# An antibody Fv against an archaeal HTH domain

The starting design is an antibody Fv modelled against an HTH domain-containing protein from an Altiarchaeales archaeon. Structures and binding changes alike are a model's predictions, not observations.

Target: MKSELSPIDNAIVKTIKDARRPISTYKLAKETKLSWSTVNSHCYKLKSFGILDMMSKRTPFGQKKMLWSVVKRR

Starting design: VH: QVQLQQSGAELVKPGASVKLSCTPSGFTFTFQFIQWVKQRPEQGLEWIGRIIPVSGATKYDPKFQGKATITADTSSNTAYLQLSSLTSEDTAVYYCASESGNIWLLGIFAYWGQGTTVTVSS VL: DIEMTQSPSSLGVSVGEKVTMSCKSSQNLESLFFNKIELAWYQQKPGQSPKLLIYWASTRASGVPDRFTGTGSGTDFTLTISSVKAEDLAVYYCQQDLGLPVTFGAGTKLELK

Computed backbone of the complex, before any changes:
Amino acid sequence: MKSELSPIDNAIVKTIKDARRPISTYKLAKETKLSWSTVNSHCYKLKSFGILDMMSKRTPFGQKKMLWSVVKRR
Amino acid sequence: QVQLQQSGAELVKPGASVKLSCTPSGFTFTFQFIQWVKQRPEQGLEWIGRIIPVSGATKYDPKFQGKATITADTSSNTAYLQLSSLTSEDTAVYYCASESGNIWLLGIFAYWGQGTTVTVSS
Amino acid sequence: DIEMTQSPSSLGVSVGEKVTMSCKSSQNLESLFFNKIELAWYQQKPGQSPKLLIYWASTRASGVPDRFTGTGSGTDFTLTISSVKAEDLAVYYCQQDLGLPVTFGAGTKLELK
């Protein structure tokens, strides 16, 4: 679990933690003031490190949106 | 080793503005947040807000909206707290604080600056 | 806002005595996503900045003597010093890190009798 992470990675994880629920890439980008593409690539990096989980949720209009949450520490 | 060096004491008049600085040293990594905390004489700690230095994104306690402005200059590795329209209520020690680089310890204020005393007097 | 209530406001003790102080939060501080208790304790000696003492309610920060013990869960937390030393005279603050704004208790001042 000791991995070398950039300031961007830390900002994303703390923002998800402060949201207290799974949060979309769009909302993460808005809250961090980082581009959607930067947030997206770092979220997938963090998922590959086992730090974030990704899930989908359907909107009332039936659209899928991707949500990010922190994996529970063991 | 890791230190947050803060600017010197300020004696200012009511209605003025002041800008305080906080410069980390001993960091090989930019920490994701720089926090600002107010402590009035003989009183407790109040969180003012924080900044994500890499992007400039901020969050504030609503009590400090309009009073405090937090900025950062990544080229100088320095964060700033500006206080406007000063009153006697703003007389306090102002601390900056930072987290460790451990992603699991985000939100824990592991490093604190020495504090900057601001005195607002007529 | 999550309110943090500390008691007592001050506490007089003799060197070598056991001391216990309380911190209560207005909301459960257990994080569903992190499986951790988002509570920290800080020590502030006279004329100094705060120093991290305990995080996750019960984990000592690096270099903190084992006479300091944090316990508690949910909304009720306790800091215990098993045998007070003169260097432990300080104000102790609890802090929640579960939600914004970050909030601190009003502090418990530890004094010699």

Numbering is sequential along each chain. The Fv straddles the target helix carrying N10, K14 and K17, with heavy F33 and L106 against it. Heavy R50 pairs with target D18, and light E38 and D97 with the helix's lysines. CDR-H2 reaches target E31 to L34, while CDR-L1 lies by target R20 and V70.

Each design is compared with the reference, the best one so far.

## Design 1: heavy F33A and light L100Y

Heavy F33 rests on target A11 and K14, and light L100 on D18. The predicted effect of substituting both is a large impairment. The model cannot place the Fv reliably. Lost packing or a crowding tyrosine could each be responsible.

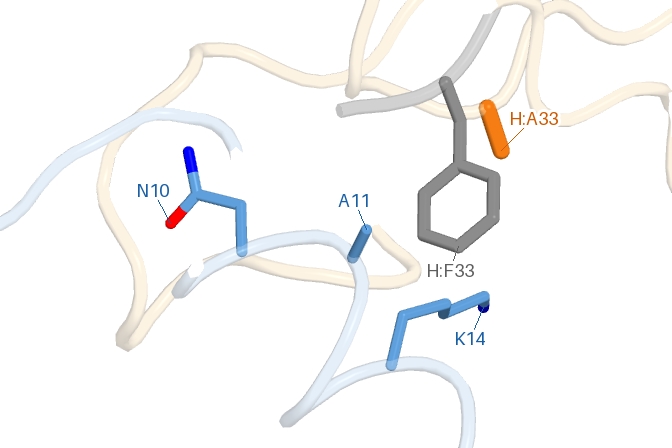
Heavy F33A by target N10, A11 and K14, with the old side chain gray, the new one orange and the target blue. Here and below, any dashes link polar atoms that lie close in one sampled model; only those that persist from model to model count as bonds in the text.

## Design 2: light L32V

Light L32 only grazes target K72. With valine, the modelled association seems to hold, and the reference stays. Valine finds no lasting partner, suggesting that leucine contributes little.

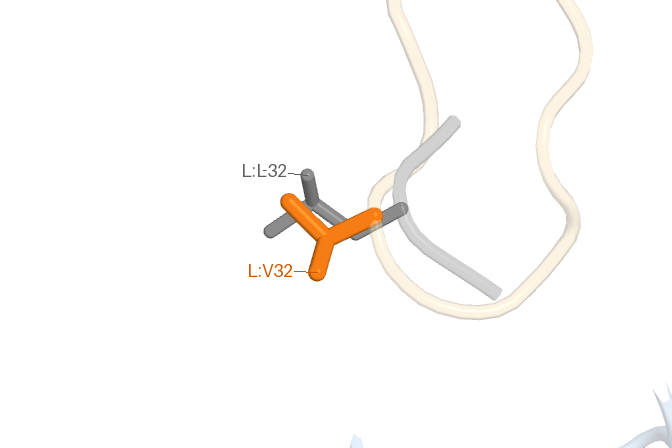
Light L32V, with no target residue close enough to draw.

## Design 3: heavy G107T

Heavy G107 brushes target K14 and K17. With threonine, predicted binding stays put, as does the reference. The contact remains marginal. Light L98 gains a backbone hydrogen bond to target R20, perhaps offsetting lost bonds from heavy L106 to K17 and light D97 to K14.

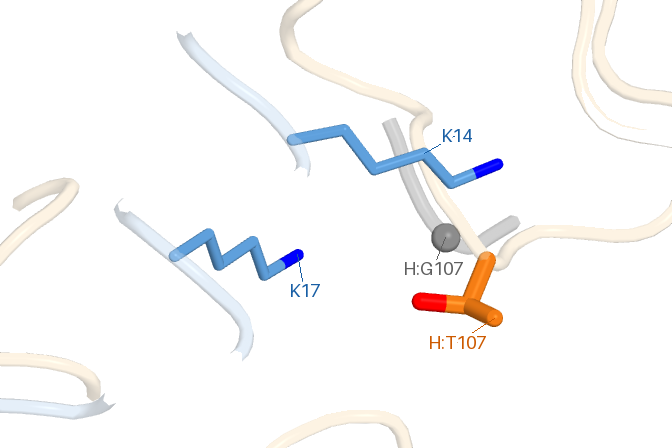
Heavy G107T beside target K14 and K17.

## Design 4: heavy I103W and light L100H

Heavy I103 sits against target L5, V13 and I51, and light L100 against D18. Variant versus reference is a predicted tie, so neither substitution is kept. The pose shifts: tryptophan meets target V13, K14 and V70, while histidine hydrogen-bonds to D18. The Fv appears to trade one fit for another.

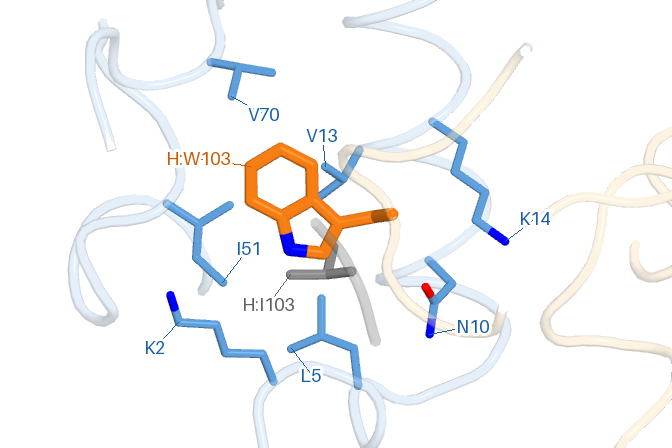
Heavy I103W among target L5, V13, K14, I51 and V70.

## Design 5: heavy L106I

Heavy L106 covers target N10, V13 and K14, and its backbone hydrogen-bonds to K17. The prediction for isoleucine is a probable wash, leaving the reference unchanged. The K14 contact and backbone bond survive, and may matter more than the lost reach to N10 and V13.

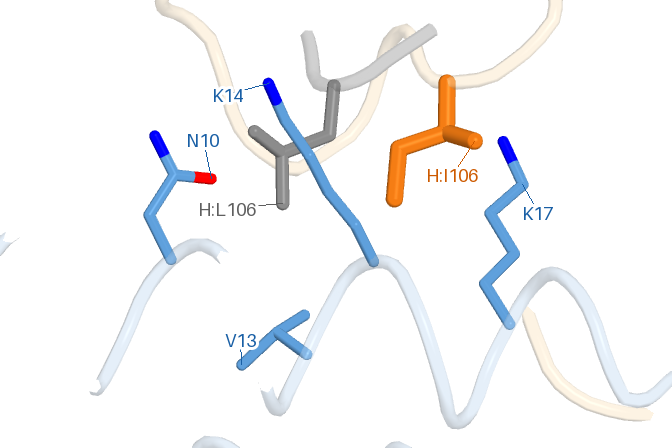
Heavy L106I with target N10, V13, K14 and K17.

## Design 6: heavy A57N and W104L

Heavy A57 lies against target T32 and K33, and heavy W104 against I51 and R73. With both substituted, the modelled association seems to deteriorate, and the pair is dropped. No dependable pose emerges, so contacts cannot show which is at fault.

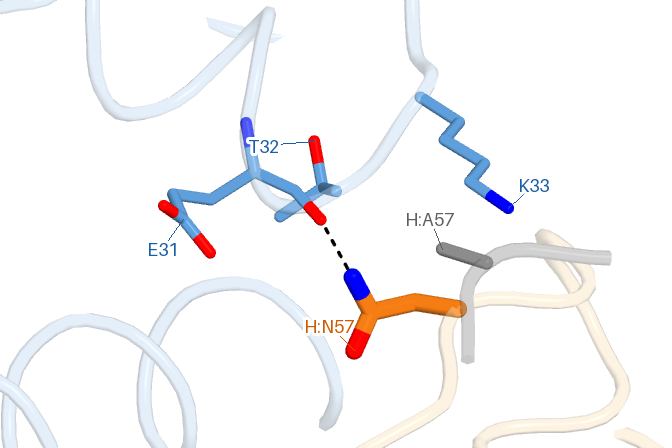
Heavy A57N near target E31, T32 and K33.

## Design 7: light L32N and N35S

Light L32 skims target K72, and light N35 skims R73. Predicted binding goes up with the pair, which becomes the reference. Asparagine settles against K72, and serine hydrogen-bonds to the R73 backbone. Small polar groups plausibly suit this charged tail, though neither substitution can be credited alone.

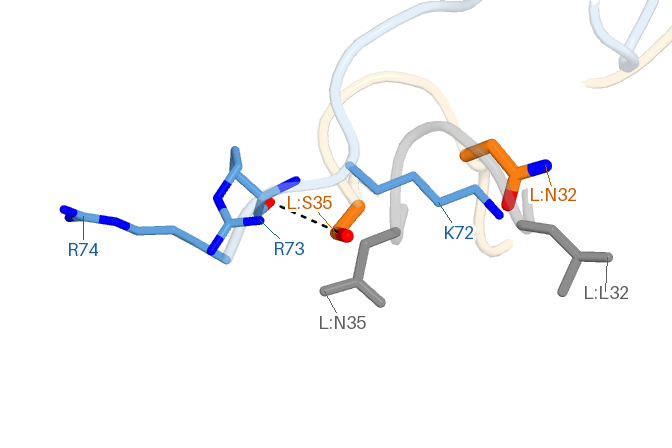
Light N35S and L32N beside target K72, R73 and R74.

## Design 8: light F34A

Light F34 now touches target I51 and shares a backbone hydrogen bond with V71. Against the reference, the predicted advantage goes to alanine, which is carried forward. The V71 bond persists, light S35 adds a backbone bond to target K72, and heavy W104 reaches V71. Removing the rigid ring may let the two backbones fit together more easily.

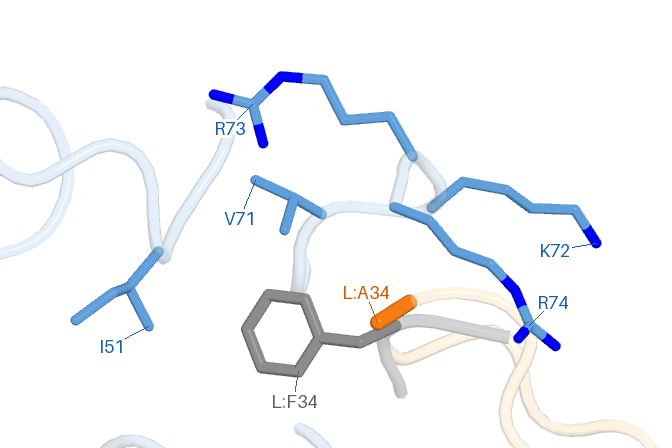
Light F34A with target I51 and V71 to R74.

## Design 9: light G99F

Light G99 lies just within reach of target R20. Phenylalanine is predicted to cause a large impairment and is discarded. The ring meets R20, but hydrogen bonds from light Q27 to R20 and light A34 to V71 disappear. CDR-L3 may need glycine's compactness or backbone freedom.

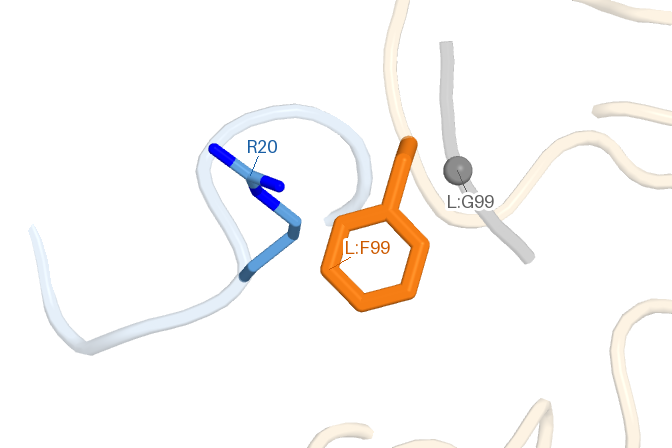
Light G99F beside target R20.

## Design 10: heavy G56M and light F33I

Heavy G56 grazes target K33, while light F33 now spans V13, K17, I51 and V70. With these substitutions the modelled association seems to weaken, and the reference stands. Methionine adds little, isoleucine retains only V70, and light A34 loses its bond to V71. Reduced coverage is a plausible cause, but so is losing the glycine.

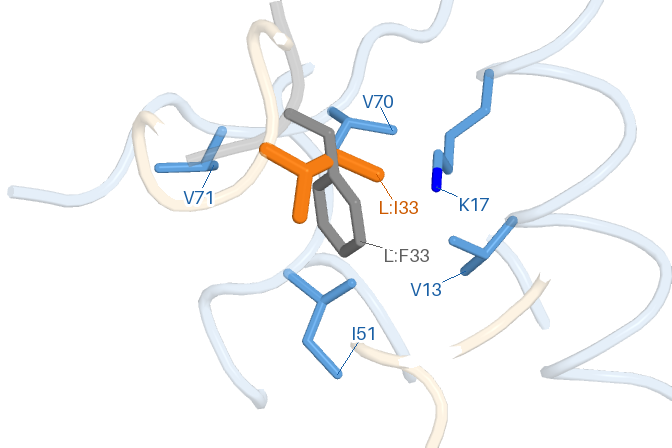
Light F33I with target V13, K17, I51 and V70.

## Design 11: heavy F33I

Heavy F33 presses against target N10, A11 and K14. With isoleucine, predicted binding rises, making this the reference. Isoleucine keeps only K14, but its neighbours engage: heavy F31 meets target S6 and hydrogen-bonds through its backbone to N10, and heavy I52 reaches K14. A medium hydrophobic side chain may let them approach while preserving packing that alanine would lack.

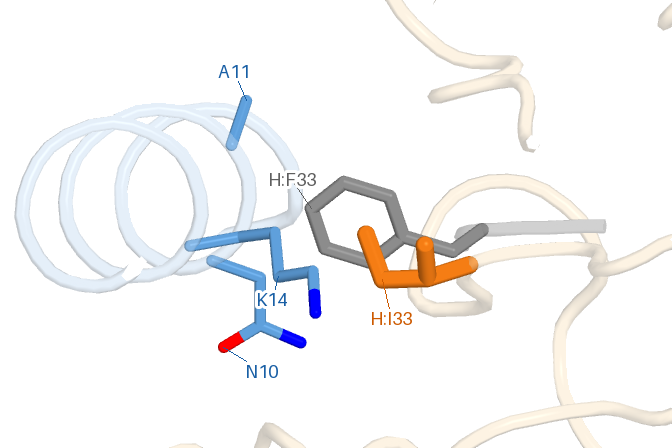
Heavy F33I against target N10, A11 and K14.

## Design 12: heavy S55H

Heavy S55 hydrogen-bonds to the target T32 backbone and touches L34. Comparing histidine with the reference, the predicted advantage goes to the reference. The ring contacts A11 and T32 without that bond, and heavy A57 loses T32. A short hydroxyl probably fits this helix end better.

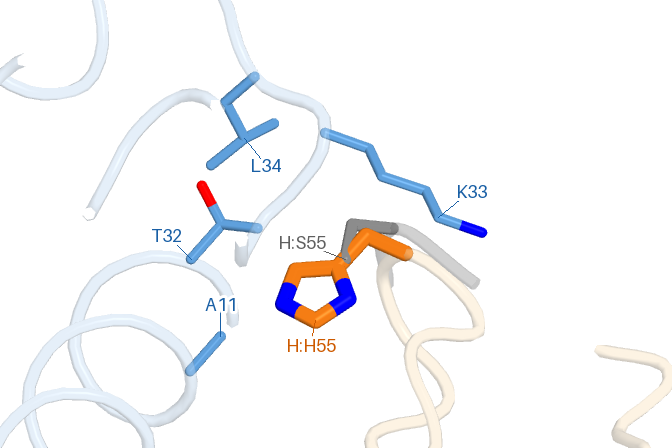
Heavy S55H among target A11, T32, K33 and L34.

## Design 13: heavy T28P and light A34M

Heavy T28 has no consistent target partner, and light A34 now only brushes K72. The predicted result is a wash, and neither substitution is retained. Proline remains unengaged, while methionine touches target R73 and bonds to V71 backbone to backbone. A long, flexible side chain therefore seems tolerable here.

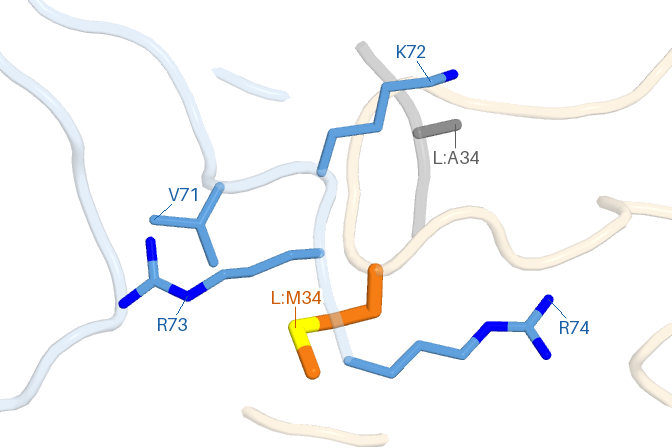
Light A34M by target V71 to R74, with the old binder laid onto the new pose.

## Design 14: heavy A57N and light F33I

Heavy A57 rests on target T32 and K33, and light F33 now on R21 and P22. With the pair, the modelled association seems to deteriorate, so the reference remains. Isoleucine moves to R20 and V70, asparagine scarcely reaches E31, and heavy S55 loses its T32 bond. Disturbance of CDR-H2 may contribute, but neither substitution is tested alone.

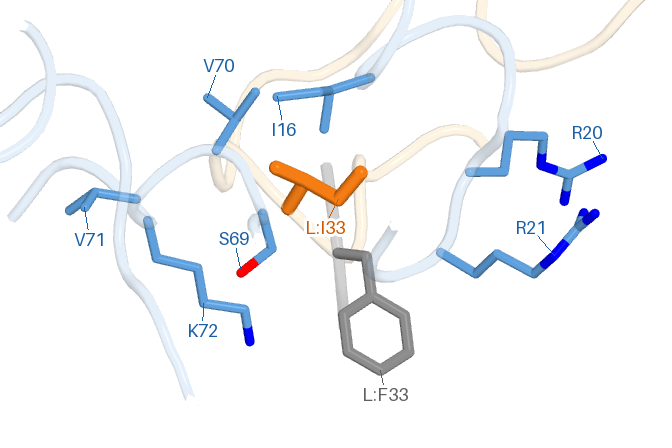
Light F33I near target R20, R21 and V70.

## Design 15: heavy L106R and light G99D

Heavy L106 lies along target N10, V13, K14 and K17, and light G99 skims R20. Predicted binding goes down, and the pair is set aside. Arginine hydrogen-bonds to N10 and aspartate forms a salt bridge with R20, yet the backbone bonds from heavy 106 to K17 and heavy G101 to N10 are lost. Positive charge beside the lysines, or the loss of glycine, may outweigh the gains.

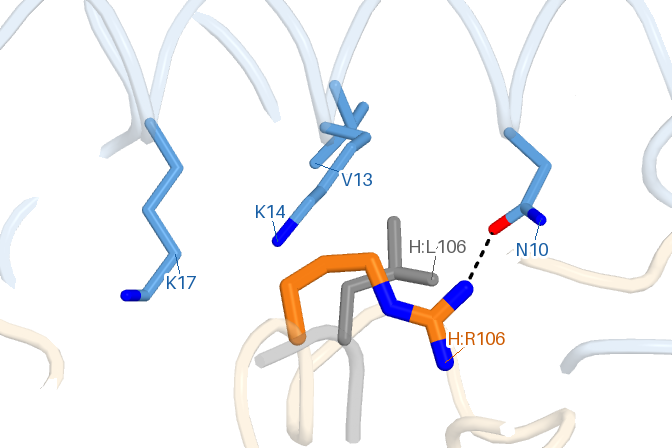
Heavy L106R along target N10, V13, K14 and K17.

## Design 16: light A34S

Light A34 makes glancing contact with target K72. Serine versus the reference is a predicted tie, and alanine stays. Serine only skirts target V70 to K72, so its hydroxyl apparently has little to gain.

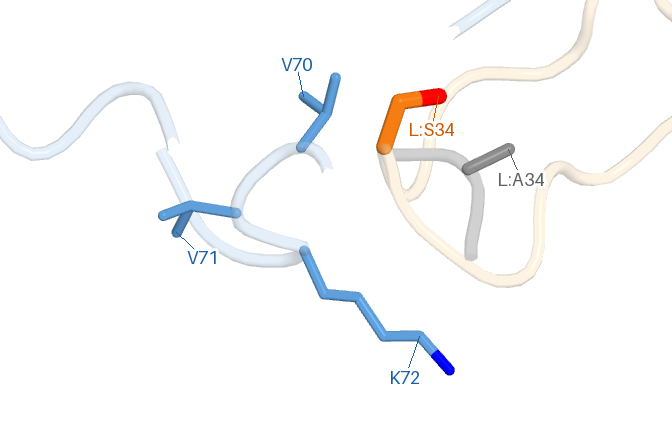
Light A34S beside target V70, V71 and K72.

## Design 17: heavy I103Y

Heavy I103 nestles among target L5, D9, N10, V13 and I51. Tyrosine is a probable impairment in the model and is not kept. It hydrogen-bonds to R73 but gives up D9 and N10, while heavy W104 loses I51. Since tryptophan is tolerated in design 4, with a second substitution and a shifted pose, the difficulty is likely fit rather than size alone.

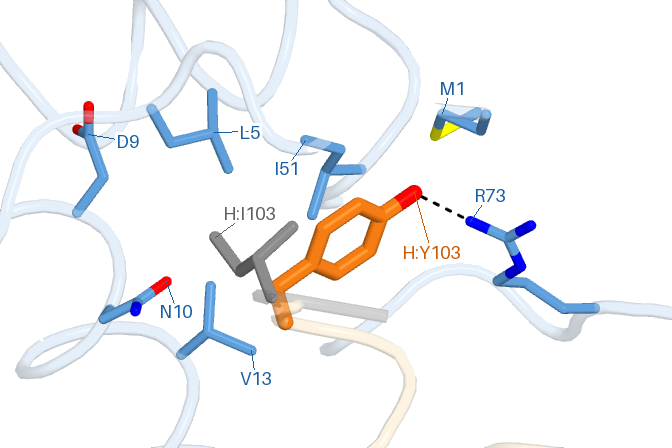
Heavy I103Y with target L5, D9, N10, V13, I51 and R73.

## The best design

Design 11 is best overall, with a confidently modelled interface and far better predicted binding than the start. It carries heavy F33I and light L32N, F34A and N35S.

Final design: VH: QVQLQQSGAELVKPGASVKLSCTPSGFTFTFQIIQWVKQRPEQGLEWIGRIIPVSGATKYDPKFQGKATITADTSSNTAYLQLSSLTSEDTAVYYCASESGNIWLLGIFAYWGQGTTVTVSS VL: DIEMTQSPSSLGVSVGEKVTMSCKSSQNLESNFASKIELAWYQQKPGQSPKLLIYWASTRASGVPDRFTGTGSGTDFTLTISSVKAEDLAVYYCQQDLGLPVTFGAGTKLELK

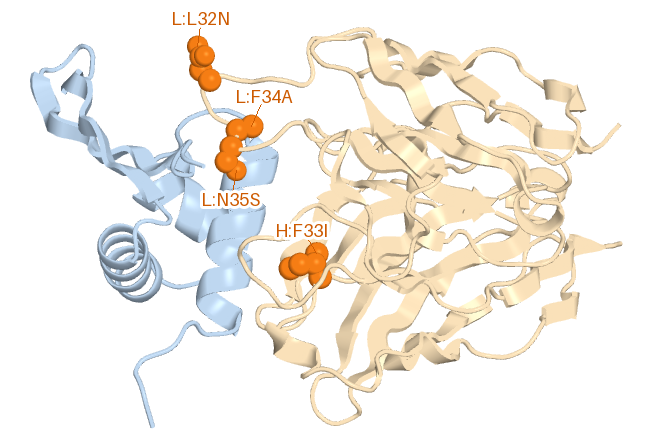
The final complex, with the target pale blue, the binder pale orange and substituted side chains as orange spheres.

## What this target wants

The predictions favor medium hydrophobic side chains along the target's N10 to K17 helix: isoleucine at heavy 33 and 103, and leucine or isoleucine at heavy 106. Complementary charges surround them, with heavy E99 and light D97 at target K14, light E38 at K17, heavy R50 at D18 and heavy K59 at E31, although no substitution tests these directly.

At the edges, the predictions favor small residues: serine at heavy 55 for the target T32 backbone, glycine at light 99 beside R20, and the polar pair light N32 and S35 near K72. At light 34, alanine or serine is preferred to phenylalanine.

They argue against rings at heavy 55 and light 99, and against tyrosine at heavy 103. Heavy A57N, heavy L106R and light F33I also merit caution, though they appear only in paired substitutions. A new hydrogen bond or salt bridge is not enough if the surrounding fit suffers.